# Binding a protein domain from Trichomonas vaginalis

A lone tryptophan, set in a helix among leucines and valines, marks the site on this target, the Bacteriophage T5 Orf172 DNA-binding domain-containing protein of Trichomonas vaginalis. The binder is a 70-residue miniprotein with four strands. All structures and binding effects here are computed estimates, still to be confirmed by experiment.

Target sequence: MISVKFYGTAAYLIDKSLIPIVLLWLDPVVGYNFITYGSFNTERCSEGLLYIVQKPKDFNTKRYKIGRTYNITLRYDSSVNRVKVVLVNDMRAAETELLEKFEKMYGAPIKGKETFEVDEIDKAIKLFDEVAEKYM

Starting binder: QLFTHAPLEQGFQLVSINYEEDDDEDDPPSIIFIFKKGDNIIQVYIAPDPDDKNGDLYVLKIQLYRRIRQ

Co-folded model of the target and the binder:
Amino acid sequence: MISVKFYGTAAYLIDKSLIPIVLLWLDPVVGYNFITYGSFNTERCSEGLLYIVQKPKDFNTKRYKIGRTYNITLRYDSSVNRVKVVLVNDMRAAETELLEKFEKMYGAPIKGKETFEVDEIDKAIKLFDEVAEKYM
Amino acid sequence: QLFTHAPLEQGFQLVSINYEEDDDEDDPPSIIFIFKKGDNIIQVYIAPDPDDKNGDLYVLKIQLYRRIRQ
């Protein structure tokens, strides 16, 4: 079992013209490649978070969003209701299975690919936990 | 301040750069840099500001945490 201890967080609004400077600050090679070629190499870490959230626009409704992210607190601010969040290993495979199972149980997603009308959230959390457990 | 110095200057190593796609029109695409120094982790999140319709502003978020093994 792995848990975390947070030491701090900071958030900034920056002009898009400062992005090259930020990239250089983070890693000179990344910044150089971005400035010179307009791109840099990325990769996809398999470990991440699987989640059920409810955005403020959906409060007091039965609409819930499921998904994956590398960091839920960086992705969503505190206005978003974090119904369930679990650390998983192969998070893309976990999300794929979760979406398939939710579609089978609740029907097609309402908006886009990840929002579902959920009658009983406790049953949805149980389904979520069953899928997530397979990837822990 | 906690994030006055670059992660590399603090002895962290860049271990991955991850692009998050947006499957929902309300969720912007983002890039997350992950730096590690032992069990200490710095993550840097860069994404367009969803509240800025002009496309001029970006949100930069930096988080420091430690994984605790049991």

At the outset, the binder's fourth strand pairs with the target's N-terminal stretch, from S3 to K16. Binder F33 and F35 rest against target L26, beside the tryptophan W25, and an acidic binder loop faces target lysines and arginines. Each trial edits the working design, the best so far.

Trial 1. F33Y, in the binder's second strand, is predicted to bind about as well as the working design. The phenylalanine lies against target L23, L26, V30 and F40, whereas the tyrosine keeps only the two leucines. Binder I17 picks up V30, which may offset the loss. The edit is not kept.

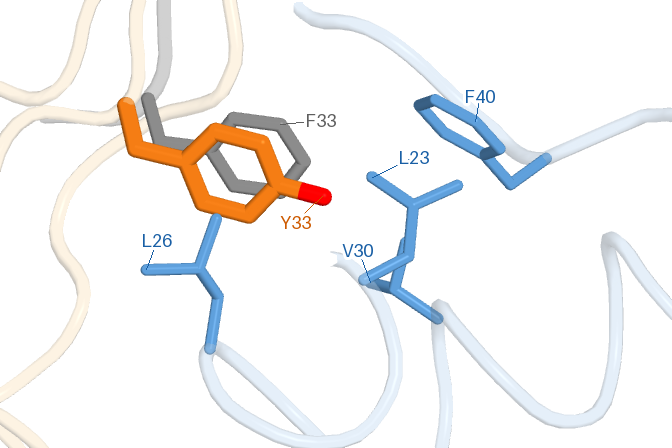
Binder F33Y beside target L23, L26, V30 and F40, with the old side chain gray, the new one orange and target residues blue. The close-ups each come from a single predicted structure, whose polar contacts are dashed; the discussion ignores those that don't recur across predictions.

Trial 2. I32L, in the same strand, strengthens predicted binding. The isoleucine only grazes target Y70 and N71, while leucine, branching farther from the backbone, settles against the Y70 ring. Binder Y19 also gains backbone hydrogen bonds with target E43 and R92, although binder N18 loses its bond to C45. A better nonpolar fit probably contributes, and I32L joins the working design.

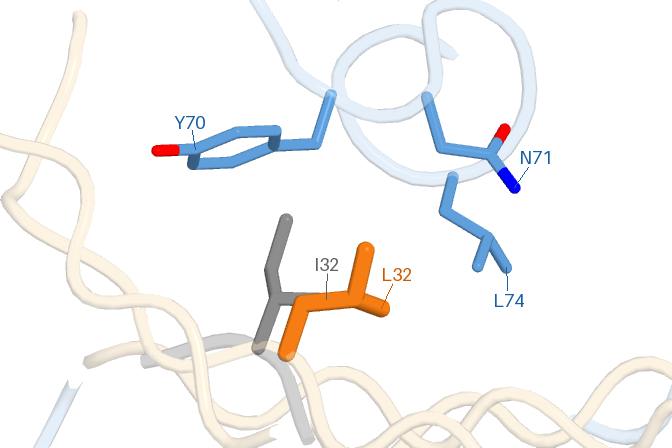
Binder I32L with target Y70, N71 and L74.

Trial 3. By the model's reckoning, the F33M variant is a far weaker binder than the working design. Methionine touches target L26 and V30 but gives up L23 and F40, and binder Y19 loses its new backbone bonds. Since tyrosine also sheds contacts yet is tolerated, the position seems to need a rigid aromatic ring more than any single contact. F33 stays.

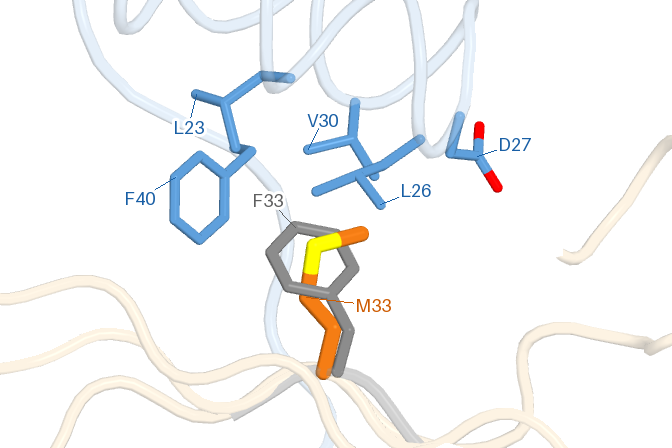
Binder F33M among target L23, L26, D27, V30 and F40.

Trial 4. E25T+L60Y+Q63L+R66Y strongly disfavors binding in the model. The variant has no reliable placement on the target, so its contacts cannot be read. In the working design, loop residue E25 has no steady partner, but the other three belong to the fourth strand: L60 lies against target Y12 and V22, Q63 hydrogen-bonds to N71 and T73, and R66 rests on Y7. Leucine cannot make the glutamine's side-chain bonds, though no one edit can be blamed. The set is dropped.

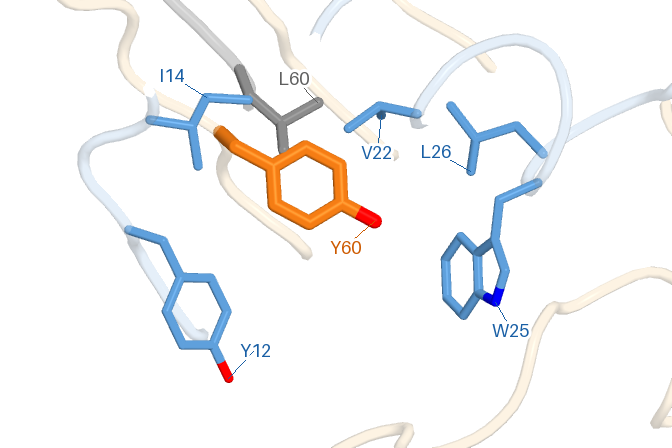
The L60Y edit with target Y12, I14, V22, W25 and L26.

Trial 5. If Y45R were made in the third strand, binding would be expected to improve. Arginine lies along target L74 and R75 as tyrosine does, despite bringing like charges together. Meanwhile binder D27 gains a salt bridge to R75, and binder D24 meets target E114. The benefit may come through the acidic loop, since the contacts at position 45 do not explain it. Y45R is carried forward.

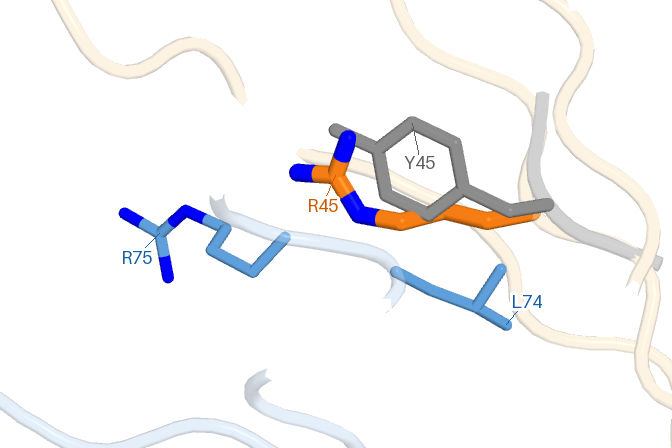
Binder Y45R against target L74 and R75.

Trial 6. The L57I variant and the working design are predicted to bind about equally. At this end of the fourth strand, leucine only brushes target I14 and D15. Isoleucine reaches target L13, but binder D49 loses that same contact, so the exchange appears to cancel out. L57 is retained.

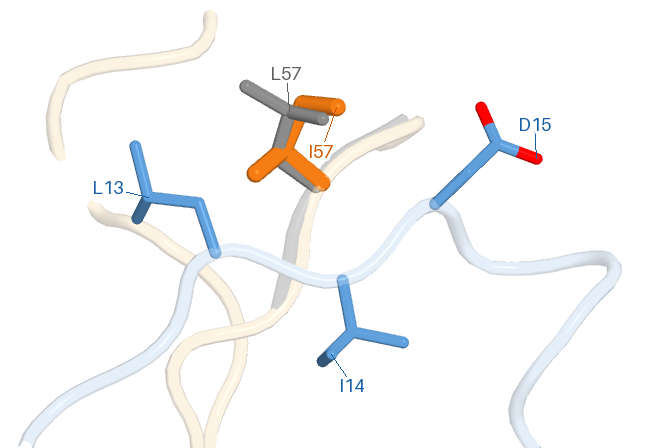
Binder L57I near target L13, I14 and D15.

Trial 7. I68L, just past the fourth strand, leaves predicted binding essentially unchanged. Both residues pair with the backbone of target S3 and touch V4 and K5, with leucine trading an additional hydrogen bond to S3 for packing against it. Either isomer seems to serve, and the edit is not adopted here.

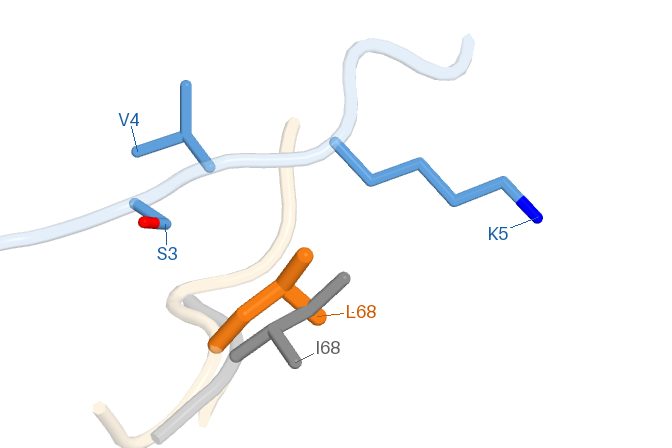
Binder I68L alongside target S3, V4 and K5.

Trial 8. The model rates A6L+Y19L+E21M+L57A far below the working design as a binder. L6 still touches target W25, and A57 picks up L13. The larger changes lie at the end of the first strand, where L19 loses the backbone bonds to target E43 and R92, and uncharged M21 forfeits salt bridges to R44, R68 and R92. These losses are plausible causes, although neither edit is tested alone. All four are discarded.

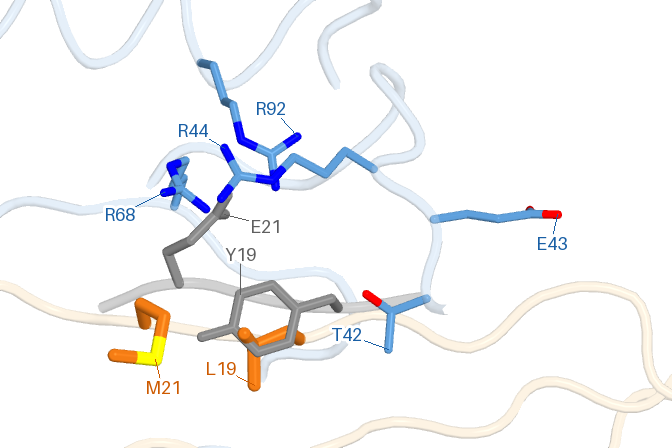
Binder Y19L and E21M facing target T42, E43, R44, R68 and R92.

Trial 9. R66K, in the fourth strand, has a roughly neutral influence on computed binding. Lysine preserves the backbone pairing with target K5 and the packing on Y7, losing only a hydrogen bond to that tyrosine. That bond therefore appears dispensable, and the working design is unchanged.

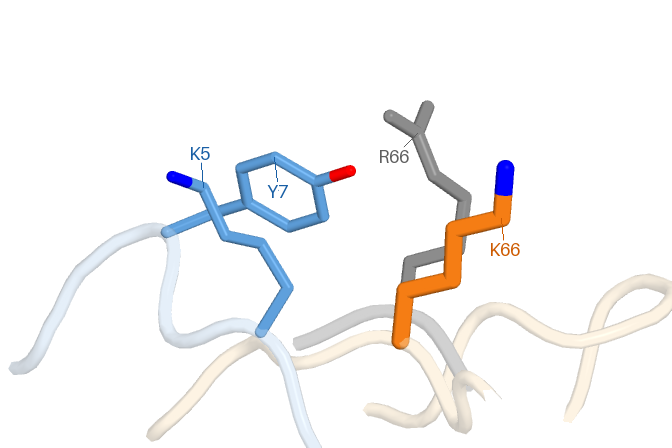
Binder R66K with target K5 and Y7.

Trial 10. With Y19F, binding would be expected to stay much the same. Phenylalanine maintains both backbone interactions, with target E43 and R92, so the hydroxyl seems to add little. The contrast with leucine in trial 8 hints that a ring helps position this backbone, though other edits cloud that comparison. Y19 stays.

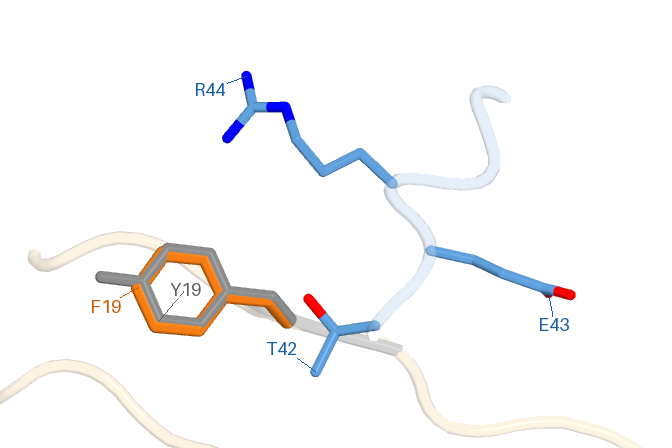
Binder Y19F beside target T42, E43 and R44.

Trial 11. Against the working design, A6F+E21Q+D24K+R66W is predicted to bind far more weakly. The model cannot place this variant with confidence. E21Q removes the charge that engages three target arginines, and D24K puts a positive charge where a salt bridge to target K65 stood. The other edits add large rings at positions facing target W25 and Y7. Charge mismatch is a reasonable suspect, but crowding cannot be excluded, and the set is rejected.

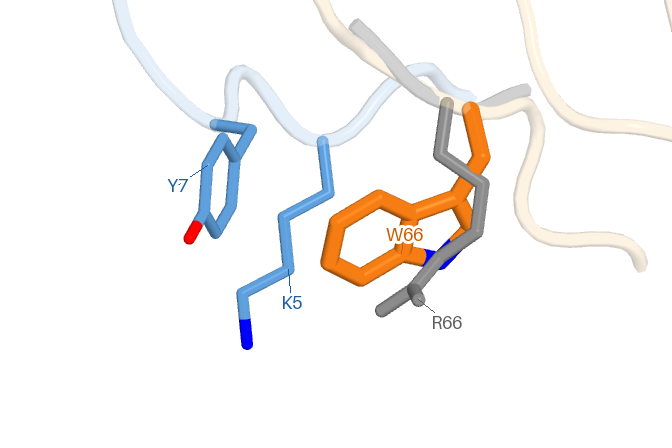
The R66W edit with target K5 and Y7.

Trial 12. L2N+T4D+A6L+Y65F greatly weakens modelled binding. In the binder's N-terminal loop, N2 loses the leucine's contact with target G8, position 4 still has no steady partner, and L6 remains on W25. In the fourth strand, F65 keeps target V4 and F6. These modest local changes hardly explain the drop, although binder Y19 and E21 also lose backbone bonds to target E43 and R68. None of the edits is kept.

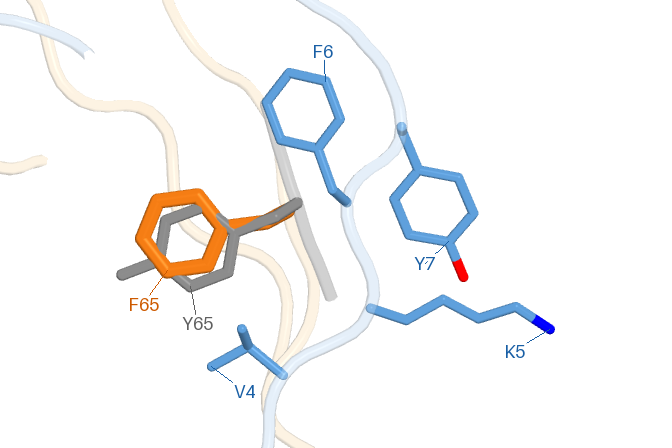
Binder Y65F along target V4, K5, F6 and Y7.

Trial 13. By the model's estimate, N18W+E20R+L57V+L64F is a much poorer binder than the working design. In the first strand, W18 exchanges a hydrogen bond to target C45 for packing on R68, Y70 and M91. R20 loses the bond to T69 and turns a salt bridge with R75 into a meeting of like charges. Binder I17 and Y19 both come unpaired from target E43. V57 gains L13 and F64 retains its contacts, so the trouble probably lies in the first strand. The set is dropped.

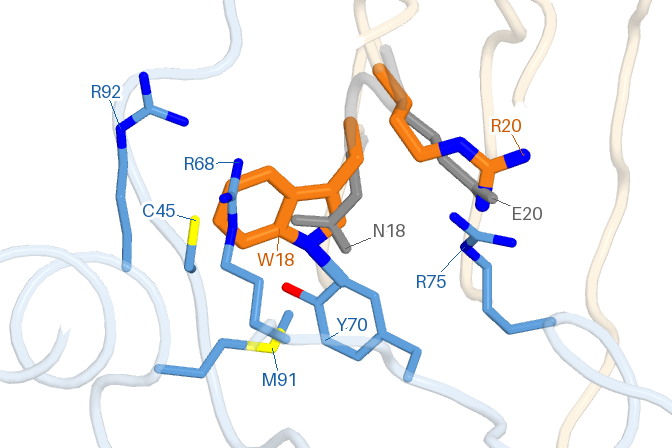
Binder N18W and E20R, with the old binder laid onto the new pose, near target C45, R68, Y70, R75, M91 and R92.

Trial 14. I62F+L64W+R66E+I68L, along and just beyond the fourth strand, favors binding in the model. F62 gives up a backbone bond to target T9 but stays paired with A10 and reaches the rings of Y12 and W25. W64 and E66 preserve their predecessors' backbone pairing and contact with Y7, and L68 behaves as in trial 7, where it is neutral alone. The new aromatic packing is an attractive explanation, but the gain can be assigned only to the group. All four edits enter the working design.

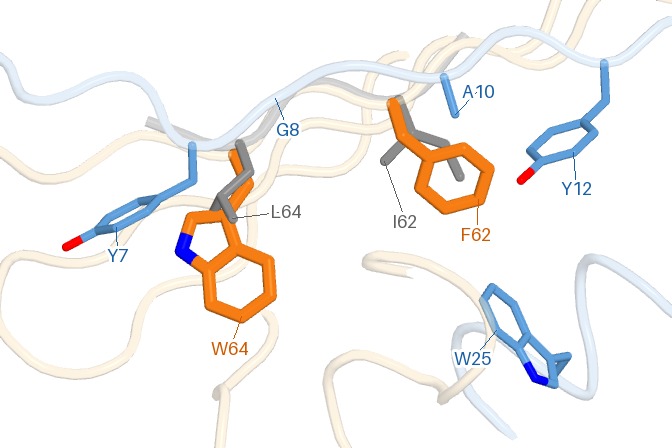
Binder I62F and L64W with target Y7, G8, A10, Y12 and W25.

Trial 15. If N18D were made, binding would be expected to suffer badly. Aspartate loses the hydrogen bond to the backbone of target C45, but gains one to Y70 and salt bridges to R44 and R92. At the same time, binder E21 loses its bridge to R44 and its backbone bond to R68, and binder Y19 unpairs from E43. The added acid may compete with E21 and pull the strand out of place, so new salt bridges need not be a net gain. N18 stays.

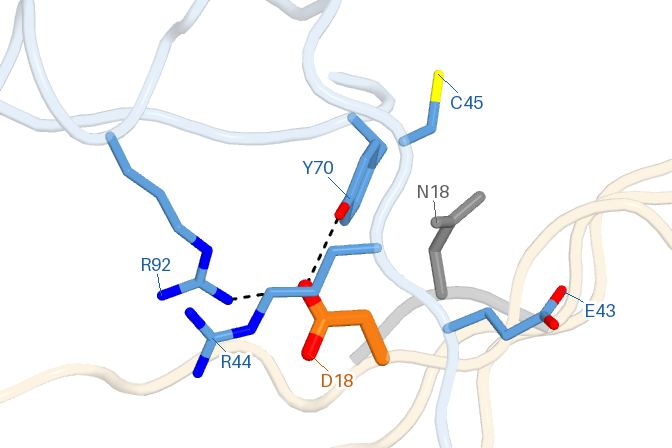
Binder N18D among target E43, R44, C45, Y70 and R92.

Trial 16. F3Y+E20Q+F35M+L60F is predicted to bind far more weakly than the working design. In the N-terminal loop, Y3 leaves target G8, T9 and A10 and only skims W25. Q20 keeps its hydrogen bonds to T69 and Y70 but loses the R75 salt bridge. M35 remains on L26, while F60 shifts its packing from Y12 toward I14 and I19. Several of these changes could contribute, and the set is discarded.

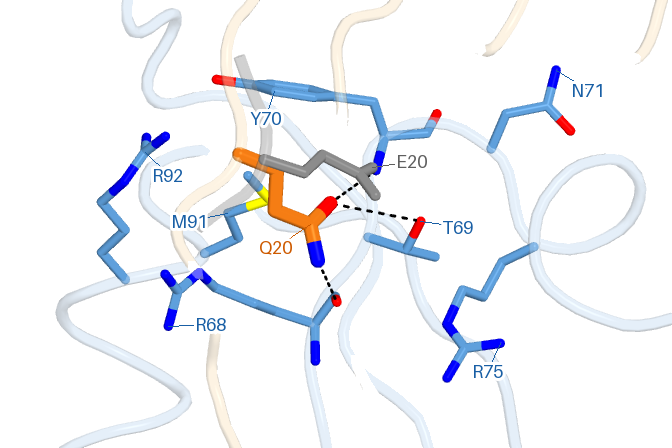
Binder E20Q with target R68, T69, Y70, N71, R75, M91 and R92.

The best design overall comes from trial 14 and carries I32L+Y45R+I62F+L64W+R66E+I68L. It is predicted to bind far better than the starting design, and its interface is modelled with confidence.

Final binder: QLFTHAPLEQGFQLVSINYEEDDDEDDPPSILFIFKKGDNIIQVRIAPDPDDKNGDLYVLKFQWYERLRQ

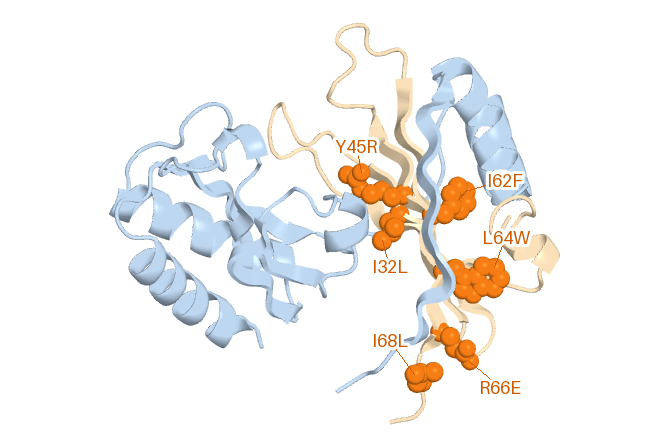
The final complex, with the target pale blue, the binder pale orange and side chains that differ from the start as orange spheres.

The predictions favor a binder that pairs its backbone along target S3 to K16, with nonpolar or aromatic side chains at binder positions 58, 60, 62, 64 and 65 and glutamine at 63 for target N71 and T73. F62, W64 and E66 are supported only as a group. Single edits point to an aromatic ring at 33 for the patch around target L26, leucine at 32 for Y70, and arginine at 45 beside L74. Positions 19, 57, 66 and 68 accept the conservative exchanges tested singly.

On the polar side, the predictions favor keeping neutral N18, the backbone pairing of positions 17 and 19 with target E43, and acids at 20, 21, 24 and 27 facing the target's arginines and lysines. The clearest things to avoid are methionine at 33 and aspartate at 18. Removing or reversing the charge at 20, 21 or 24, or making the N-terminal L2 or F3 more polar, also looks risky, though that evidence comes only from combined edits.